# Reading a Binder Interface on the CutA Protein

The target is the divalent-cation tolerance protein CutA, from bacteria.

Target sequence: MAAARDFRMVFVMAANEDEARKIAQALVEERLAACVNIVGPVHSIYRWRGTIESANEFMLVIKTSMRHFSKLEQRVRELHSYEVPEIVAVTLAAGSKPYVAWLAESTRQAAPSTPVRLRRRSGAERVSRSPDEPKP

Starting binder sequence: GVTITIRPGFIRLREEAGDFTIEAFALRDSEGNPVAYFIVRDADGTKTKARVVVDPEGRLSWENKSKAKNPPEILRLVEEIARELAALLAAQ

Co-folded model of the target and the binder:
Amino acid sequence: MAAARDFRMVFVMAANEDEARKIAQALVEERLAACVNIVGPVHSIYRWRGTIESANEFMLVIKTSMRHFSKLEQRVRELHSYEVPEIVAVTLAAGSKPYVAWLAESTRQAAPSTPVRLRRRSGAERVSRSPDEPKP
Amino acid sequence: GVTITIRPGFIRLREEAGDFTIEAFALRDSEGNPVAYFIVRDADGTKTKARVVVDPEGRLSWENKSKAKNPPEILRLVEEIARELAALLAAQ
């Protein structure tokens, strides 16, 4: 039986609701998260370079296993519009047994998908770095 | 190659184009407009990101900080993908 401390609640802030939905959907589909709650708008108040600033954001409350955290963090950094997004985690101290069992099962199940192949005319096949651009 | 996954209200695509890899995610914003998010990786592994909104007439609005860093051919492909994914969302 899975134990609650094998799981993490991960908090991520997103700039807007559709970005939050994109991240949430991708993480669940990729089985990096069992569930993501999106809370917002959230008023963020913080000090930045000596000035107190504020913003409206959306908070993702992500439930996942500790085994996925490193890959989840890397994936959130790829998906997020911020260069350095806020990603913090806490360990579940306790949870109801049926819920913890569901968390474990949900990180093992694949979401349904329906692949569709798109056809493109040839232009994309020739795209590369321009021959006349210097390489780093 | 091109791989696409279609779910209600959420479509994702990955396409390799020469030395570039494009990953796209399409969904609707809170006002119902199709939005496509892009991660474009060049041959060096450098990532640029874009958010493209598609209006009902098929016109595109770019909301990103990195548009000018990609070759015109890649930007054209991103626009083609944005329109195609918006059309797929509308067909649902």
């Amino acid at each position: 039986m899975a134990a609650a401390r094998d799981f993490r609640m991960v908090f991520v802030m997103a700039a807007n609701e559709d970005e939050a939905r994109k991240i949430a959907q991708a993480l669940v589909e990729e089985r990096l998260a069992a569930c993501v709650n999106i809370v917002g708008p959230v008023h963020s108040i913080y000090r930045w370079r000596g000035t107190i600033e504020s913003a409206n954001e959306f908070m993702l409350v992500i439930k996942t296993s500790m085994r996925h955290f490193s890959k989840l963090e890397q994936r959130v950094r790829e998906l997020h519009s911020y260069e350095v997004p806020e990603i913090v985690a806490v360990t579940l101290a306790a949870g109801s047994k049926p819920y913890v069992a569901w968390l474990a099962e949900s990180t093992r199940q694949a979401a349904p998908s329906t692949p569709v192949r798109l056809r493109r005319r040839s232009g994309a096949e020739r795209v590369s770095r321009s021959p006349d651009e210097p390489k780093p | 190659g091109v791989t696409i996954t279609i779910r209600p209200g959420f479509i994702r695509l990955r396409e390799e184009a020469g030395d570039f890899t494009i990953e796209a995610f399409a969904l609707r914003d809170s006002e119902g407009n199709p939005v496509a998010y892009f991660i474009v990786r060049d041959a060096d592994g450098t990532k640029t990101k874009a958010r493209v909104v598609v209006d009902p007439e098929g016109r595109l609005s770019w909301e990103n900080k990195s548009k000018a860093k990609n070759p015109p051919e890649i930007l054209r492909l991103v626009e083609e993908i944005a329109r195609e994914l918006a059309a797929l969302l509308a067909a649902q």

None of the binders here has been made or tested in a laboratory; structures and binding effects alike are computed predictions.

## Loops and outer strands

Q: The first candidate carries S61->T + K65->F. Position 61 is on the binder's strand 6 and position 65 is in a loop. What happens to predicted affinity?

A: It is higher, and both mutations enter the parent sequence. The contacts do not say why. Neither S61 nor K65 holds a steady contact with the target, and neither do T61 and F65. The pair is tested together, so the gain cannot be assigned to one of them.

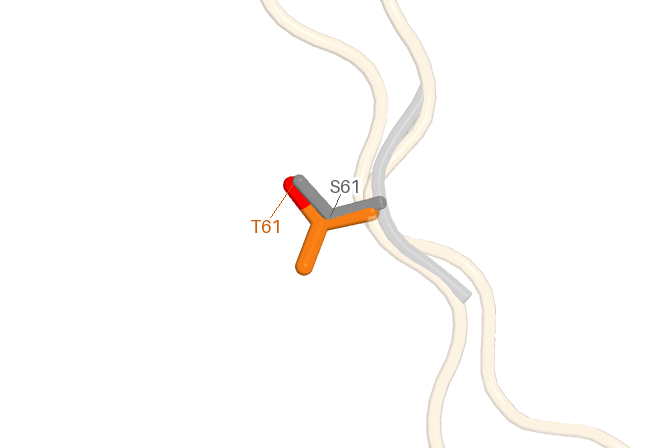
S61->T on the binder, with the old side chain in gray and the new one in orange; no target residue, which would be blue, is close enough to be drawn. Only one of the repeated predictions is pictured each time, with dashes for its possible hydrogen bonds; the discussion ignores those that don't recur across predictions.

Q: Next comes I4->M + K47->V, on the binder's strands 1 and 5. One mutation swaps one hydrophobic side chain for another, and the other replaces a positive charge with a small hydrophobic group. Is the effect positive or negative?

A: The predicted effect is negative, so the parent sequence stays as it is. In the parent, I4 packs against the target's L118, while K47 packs against the target's E78 and forms a salt bridge with it. M4 and V47 make no steady contact. A likely reason for part of the loss is that uncharged valine cannot pair with the acidic E78.

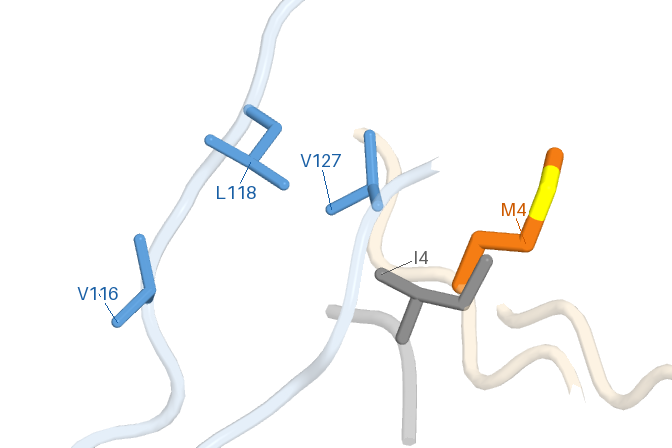
I4->M on the binder, with the target's V116, L118 and V127.

Q: P8->K + A43->R places a positively charged side chain in each of two binder loops. How does this candidate compare with the parent sequence?

A: Predicted affinity is higher, and K8 and R43 are both carried forward. Again the contacts offer no explanation, since neither position touches the target steadily before or after. Added positive charge may suit a target surface with several acidic residues, but that is only an inference, and the separate contributions are unknown.

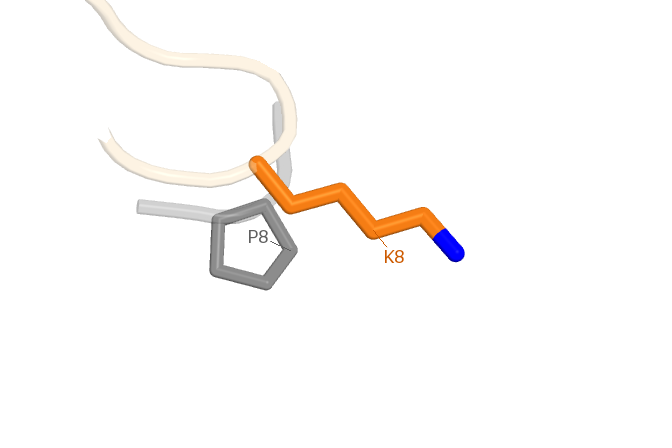
P8->K on the binder; no target residue is close enough to be drawn.

## The sheet across K22, D18 and E78

Q: F10->A + E23->R changes strands 2 and 3 of the binder. The first mutation removes an aromatic ring and the second reverses a charge. What is the outcome?

A: Predicted affinity is much lower, and the parent sequence is kept. F10 packs against the target's K22, Q25 and E29. E23 forms a salt bridge with the target's R75, although it also sits near the like-charged E30. The model gives no reliable placement for the variant, so its new contacts cannot be read. Probably the small alanine cannot fill the space of the ring, while R23 would meet R75 with the same charge.

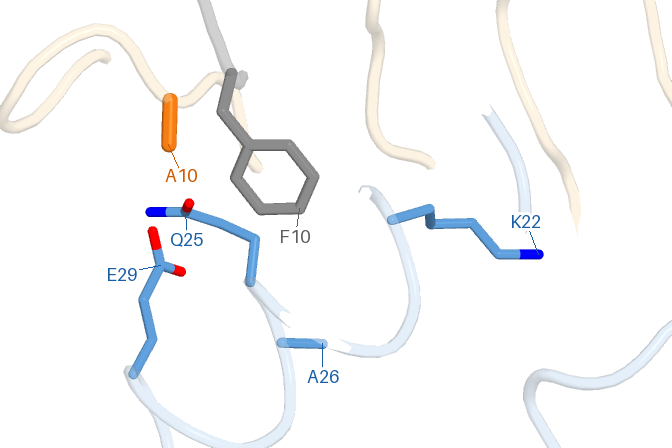
F10->A on the binder, with the target's K22, Q25, A26 and E29.

Q: T46->I + A50->E alters two positions on the binder's strand 5. One becomes more hydrophobic and the other gains a negative charge. Does the parent sequence change?

A: It does: the predicted effect is positive, and I46 and E50 are both kept. T46 has no steady contact, whereas I46 packs against the target's E78. Position 50 touches nothing steadily before or after. The pose also shifts, and the binder's F65 now packs against the target's S81. Isoleucine's larger hydrophobic side chain may account for the new packing at 46, but the share owed to each mutation stays open.

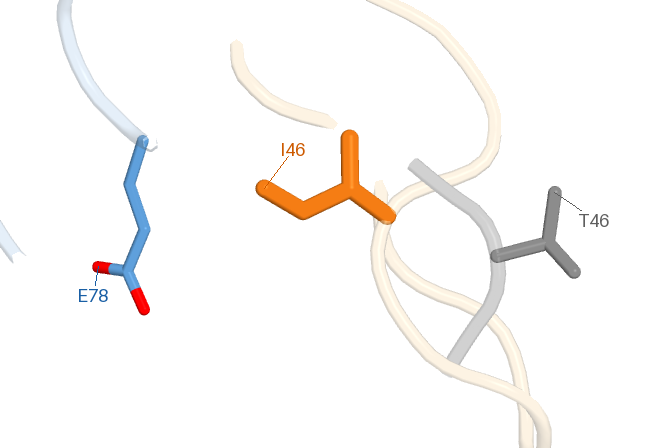
T46->I on the binder, with the target's E78.

Q: Y37->H + F65->P replaces an aromatic residue on strand 4 with a smaller, polar one, and puts proline in the loop at 65. Which way does the prediction move?

A: It hardly moves. Predicted affinity is about the same, and the parent sequence stands. Y37 hydrogen-bonds to the target's N16 and D18 and to the backbone of E19, and packs against D18, E19 and K22. H37 hydrogen-bonds to D18 and K22 and packs against E19 and K22. P65 loses the contact with S81, and some packing by the binder's T3 and L27 goes too, as does a backbone hydrogen bond between I4 and the target's V116. Histidine, being both polar and aromatic, may preserve enough of tyrosine's role to offset these losses.

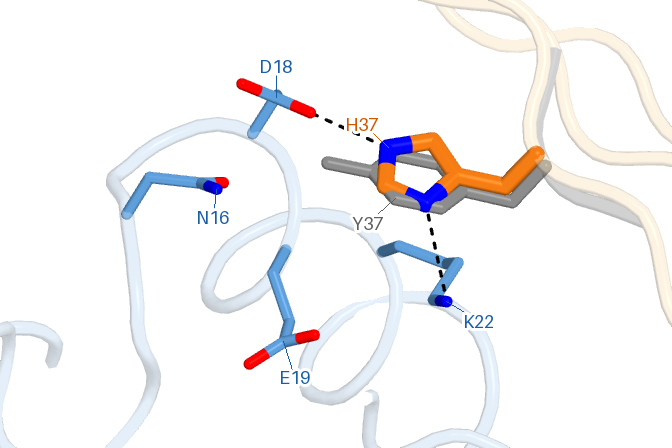
Y37->H on the binder, with the target's N16, D18, E19 and K22.

Q: What if position 37 becomes asparagine while its neighborhood also changes, as in L27->Y + Y37->N? Position 27 is on strand 3.

A: Predicted affinity is much lower, so neither mutation is adopted. The parent's L27 packs against the target's D18, R21 and K22, beside the contacts of Y37. No dependable pose emerges for the variant. Asparagine is small and has no ring, which plausibly costs packing at 37, but the damage cannot be divided between the two positions.

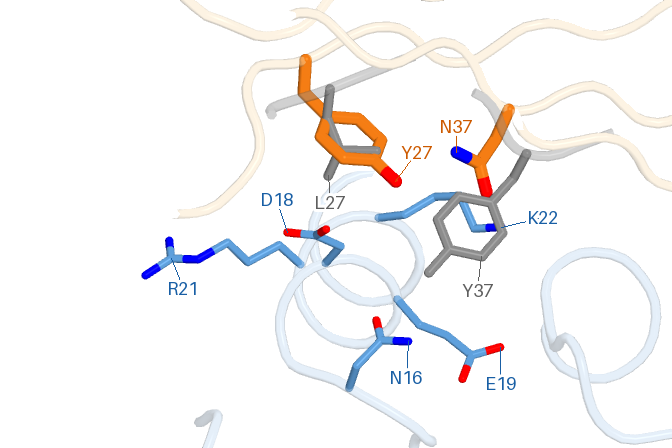
L27->Y and Y37->N on the binder, with the target's N16, D18, E19, R21 and K22.

Q: E15->I + I39->Y removes a charge from strand 2 and adds a polar aromatic residue to strand 4. Better or worse than the parent sequence?

A: Worse: the predicted effect is negative, and the parent sequence is unchanged. E15 forms a salt bridge with the target's R120, and I15 has no steady contact. Y39 gains hydrogen bonds to the target's K22 and to the backbone of L79 and still packs against L79, but the packing of I39 against E78 is gone. The pose shifts, and contacts made by the binder's V2, T3 and I4 disappear. Loss of the charge pair with R120 is a reasonable partial explanation.

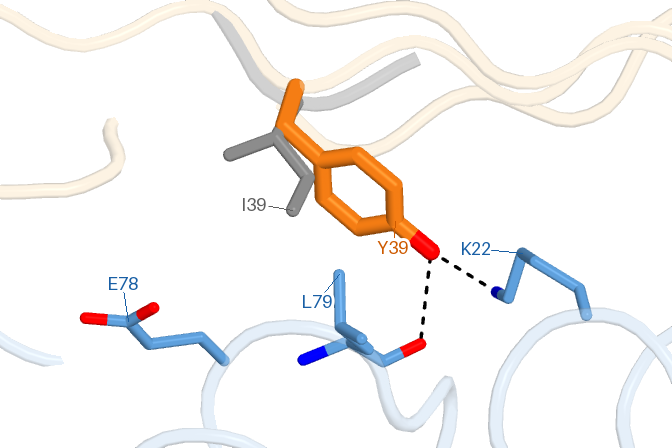
I39->Y on the binder, with the target's K22, E78 and L79.

## The first strand and the charged contacts

Q: I4->L + R28->Y combines a subtle change of hydrophobic shape on strand 1 with the loss of a positive charge on strand 3. How large is the effect?

A: Large and negative: predicted affinity falls far below that of the parent sequence, which remains in place. I4 shares a backbone-to-backbone hydrogen bond with the target's V116 and packs against V116 and L118. R28 uses its own backbone to hydrogen-bond to the target's R21. The variant has no trustworthy pose. Leucine is close to isoleucine in character, and a backbone bond does not depend directly on the side chain, so these contacts do not explain the size of the drop.

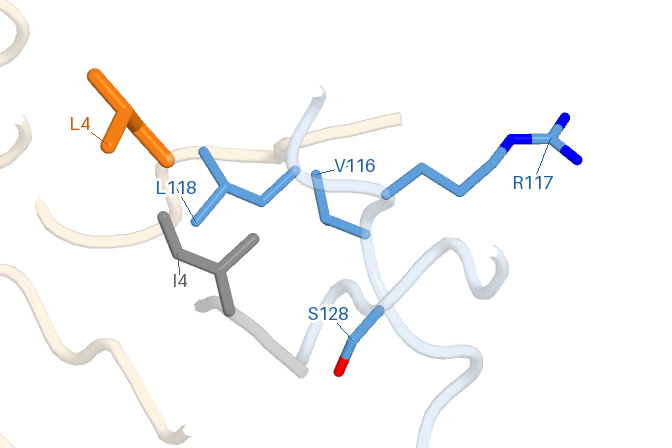
I4->L on the binder, with the target's V116, R117, L118 and S128.

Q: R7->E + I46->F reverses a charge on strand 1 and enlarges a hydrophobic residue on strand 5. What does the prediction say?

A: The predicted effect is negative, and R7 and I46 stay in the parent sequence. R7 packs against the target's E29 and forms a salt bridge with it, while E7 sits near E29 with the same charge. F46 leaves E78 and packs against the target's R129, K135 and P136 instead. Repulsion at position 7 is the likeliest contributor, though F46 may also matter.

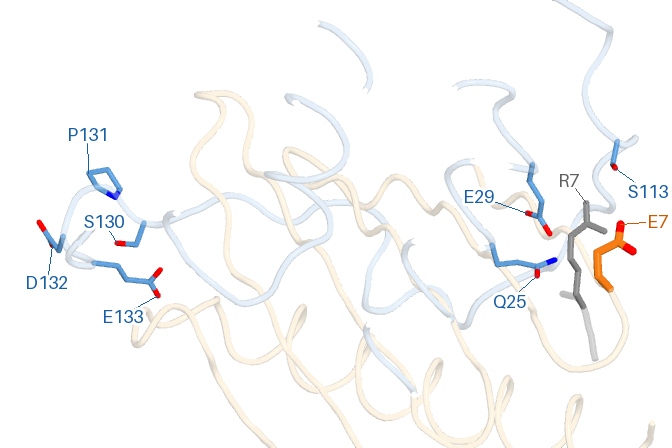
R7->E on the binder, with the target's Q25, E29, S113, S130, P131, D132 and E133.

Q: F25->L + R51->V trims an aromatic residue on strand 3 and removes a charge on strand 5. Can the interface absorb both?

A: Not according to the model: predicted affinity is much lower, and the parent sequence holds. F25 packs against the target's K22 and L79, and R51 forms a salt bridge with the target's D18. The variant's pose is too uncertain to read. Valine cannot replace the charge pair with D18, which probably accounts for some of the loss.

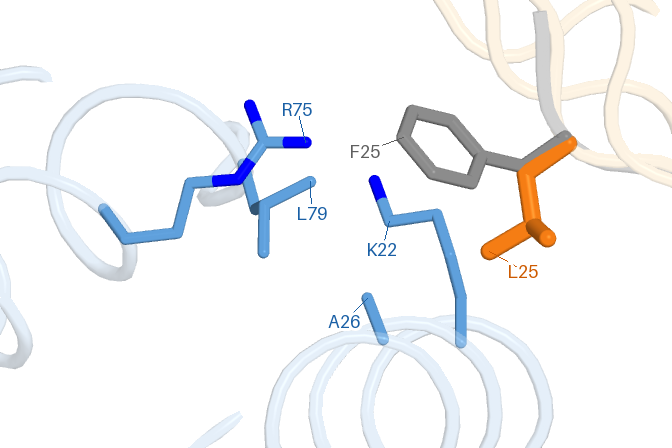
F25->L on the binder, with the target's K22, A26, R75 and L79.

Q: R7->N + I39->R makes position 7 neutral but polar, and brings a positive charge to position 39. Where does predicted affinity go?

A: Far down, and the parent sequence is retained. R7 has its salt bridge and packing with the target's E29, and I39 packs against the target's E78 and L79. The variant yields no dependable contacts. Neutral asparagine cannot form the salt bridge with E29, a plausible part of the cause, but the effect of R39 is not separated from it.

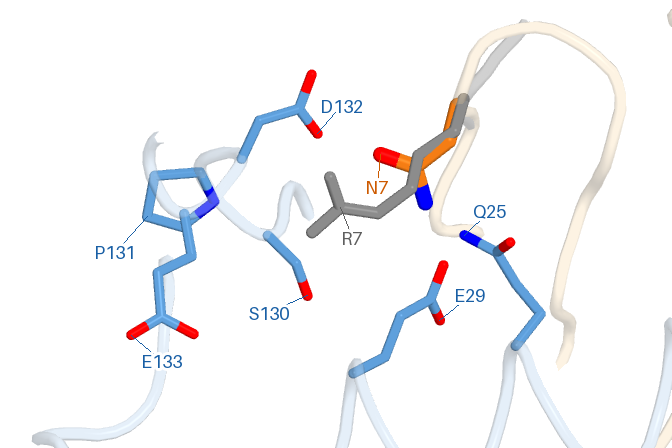
R7->N on the binder, with the target's Q25, E29, S130, P131, D132 and E133.

Q: R51->H + F65->R changes strand 5 and the loop at 65. Histidine can carry a positive charge, but is often neutral. Is that enough?

A: Apparently not in this pairing. The predicted effect is strongly negative, and the parent sequence does not change. R51 pairs with the target's D18, F65 packs against the target's S81, and the variant has no credible pose. A weaker or absent charge at 51 may undermine the pairing with D18, although R65 could share the blame.

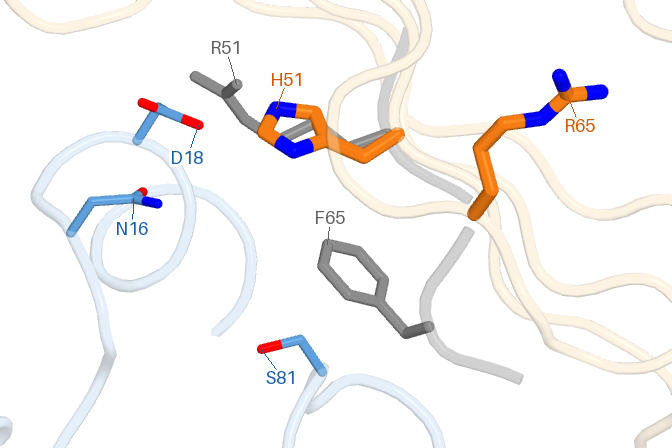
R51->H and F65->R on the binder, with the target's N16, D18 and S81.

## Strands 1 to 4 against the helices

Q: Y37->Q + F65->S replaces two aromatic residues with polar ones. Can hydrogen bonding alone keep position 37 working?

A: Only in part: predicted affinity is lower, and the mutations are not kept. Q37 hydrogen-bonds to the target's D18, including its backbone, and to K22, and packs against both. It loses the parent's contacts with N16 and E19. S65 drops the packing against S81. Elsewhere, T3 and E15 of the binder gain packing while V2, R12 and D29 lose some. The missing ring at 37 is a likely factor, but F65->S is confounded with it.

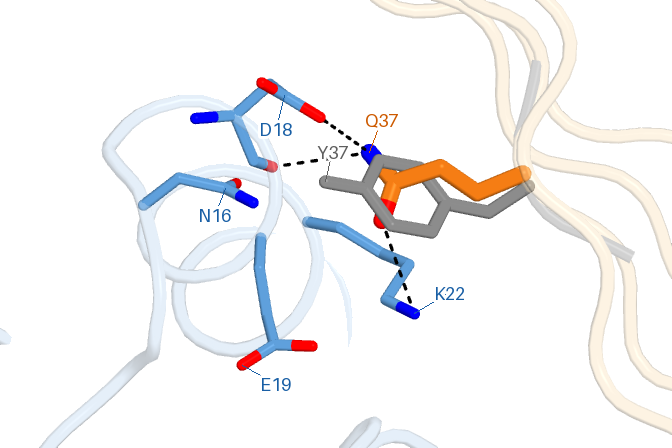
Y37->Q on the binder, with the target's N16, D18, E19 and K22.

Q: F25->Y + L27->N adds a hydroxyl group to one ring on strand 3 and makes a nearby hydrophobic residue polar. Do new hydrogen bonds compensate?

A: They do not in the model. Predicted affinity is much lower, and the parent sequence remains. Y25 keeps the packing against the target's K22 and L79 and adds a hydrogen bond to R75. N27 hydrogen-bonds to the backbone of D18 but gives up L27's packing against D18, R21 and K22. Packing by the binder's D29 and F65 also vanishes. The loss of hydrophobic bulk at 27 is the more visible cost, yet the contacts do not fully explain so large a drop.

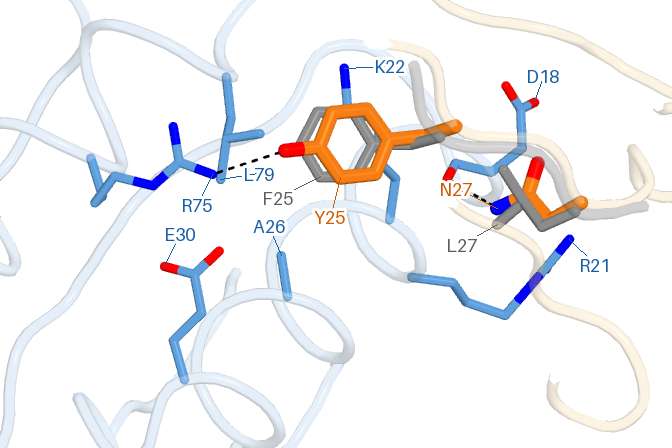
F25->Y and L27->N on the binder, with the target's D18, R21, K22, A26, E30, R75 and L79.

Q: R7->V + L13->M puts a hydrophobic residue at 7 on strand 1 and a more flexible one at 13 on strand 2. What follows?

A: A large negative predicted effect, with the parent sequence left intact. R7 has its salt bridge with the target's E29, whereas L13 only grazes the target's L118 and R120. No reliable pose is available for the variant. Valine has no charge to offer E29, which probably matters, but M13 is not tested apart from it.

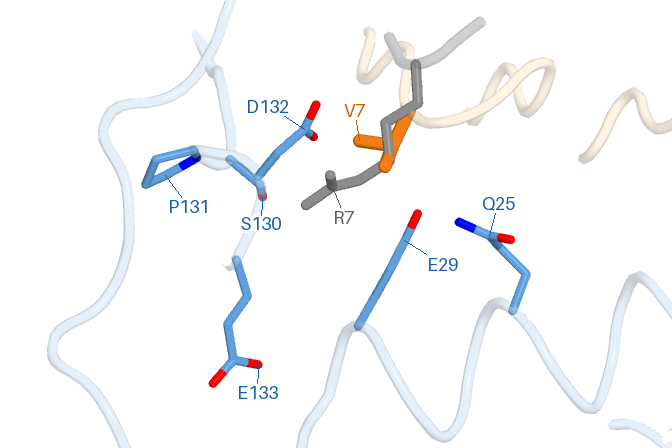
R7->V on the binder, with the target's Q25, E29, S130, P131, D132 and E133.

Q: L27->F + S30->G keeps position 27 hydrophobic but makes it larger and aromatic, and removes a side chain in the loop at 30. Does hydrophobic character suffice?

A: Not in this combination: predicted affinity is much lower, and the parent sequence stays. L27 packs against the target's D18, R21 and K22, while S30 makes only marginal contact with the target's E17. The variant's pose is unreliable. A bulky ring may fit poorly where leucine sits, though the added flexibility of glycine could contribute.

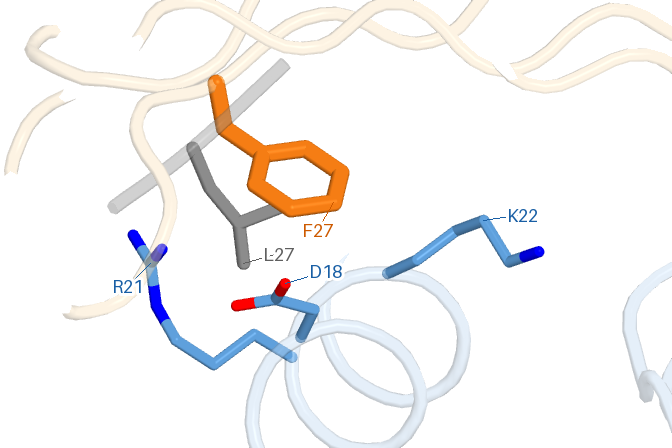
L27->F on the binder, with the target's D18, R21 and K22.

The best design overall is therefore the starting sequence with S61->T, K65->F, P8->K, A43->R, T46->I and A50->E. Its predicted affinity is much higher than that of the start, and the model is confident in its interface.

Final binder sequence: GVTITIRKGFIRLREEAGDFTIEAFALRDSEGNPVAYFIVRDRDGIKTKERVVVDPEGRLTWENFSKAKNPPEILRLVEEIARELAALLAAQ

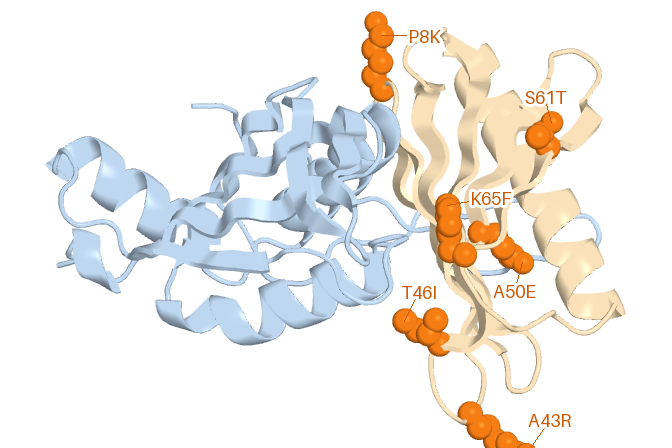
The whole final complex, with the target in pale blue, the binder in pale orange, and the side chains that differ from the start as orange spheres.

## What this target wants from a binder

The predictions favor matched charges around a hydrophobic and aromatic center. Binder position 7 wants arginine facing the target's E29: glutamate, asparagine and valine all accompany losses. Position 51 wants arginine facing D18, since histidine and valine do no better. Glutamate at 15 suits R120, and glutamate at 23 suits R75, though each is tested only once and alongside another mutation.

In the center, the predictions favor phenylalanine at 10 and 25 and leucine at 27. Tyrosine, asparagine and phenylalanine at 27 all come with large predicted losses. Position 37 favors an aromatic residue that can also hydrogen-bond. Tyrosine is the choice kept, histidine comes out level in its pairing, and glutamine and asparagine fare worse in theirs. Isoleucine is favored at 4, 39 and 46, although the contacts do not explain why leucine at 4 should cost so much.

Phenylalanine at 65 is a softer preference: its replacement by proline accompanies no net change, while serine and arginine appear in losing pairs. The gains that include positions 8, 43, 50 and 61 come without direct contacts there, so they support keeping those residues but teach no clear rule.

What to avoid is removing or reversing a charge that faces an opposite one, and trading central hydrophobic packing for a new hydrogen bond. Because every candidate changes two positions at once, each of these preferences is a predicted tendency, and testing the mutations singly would sharpen it.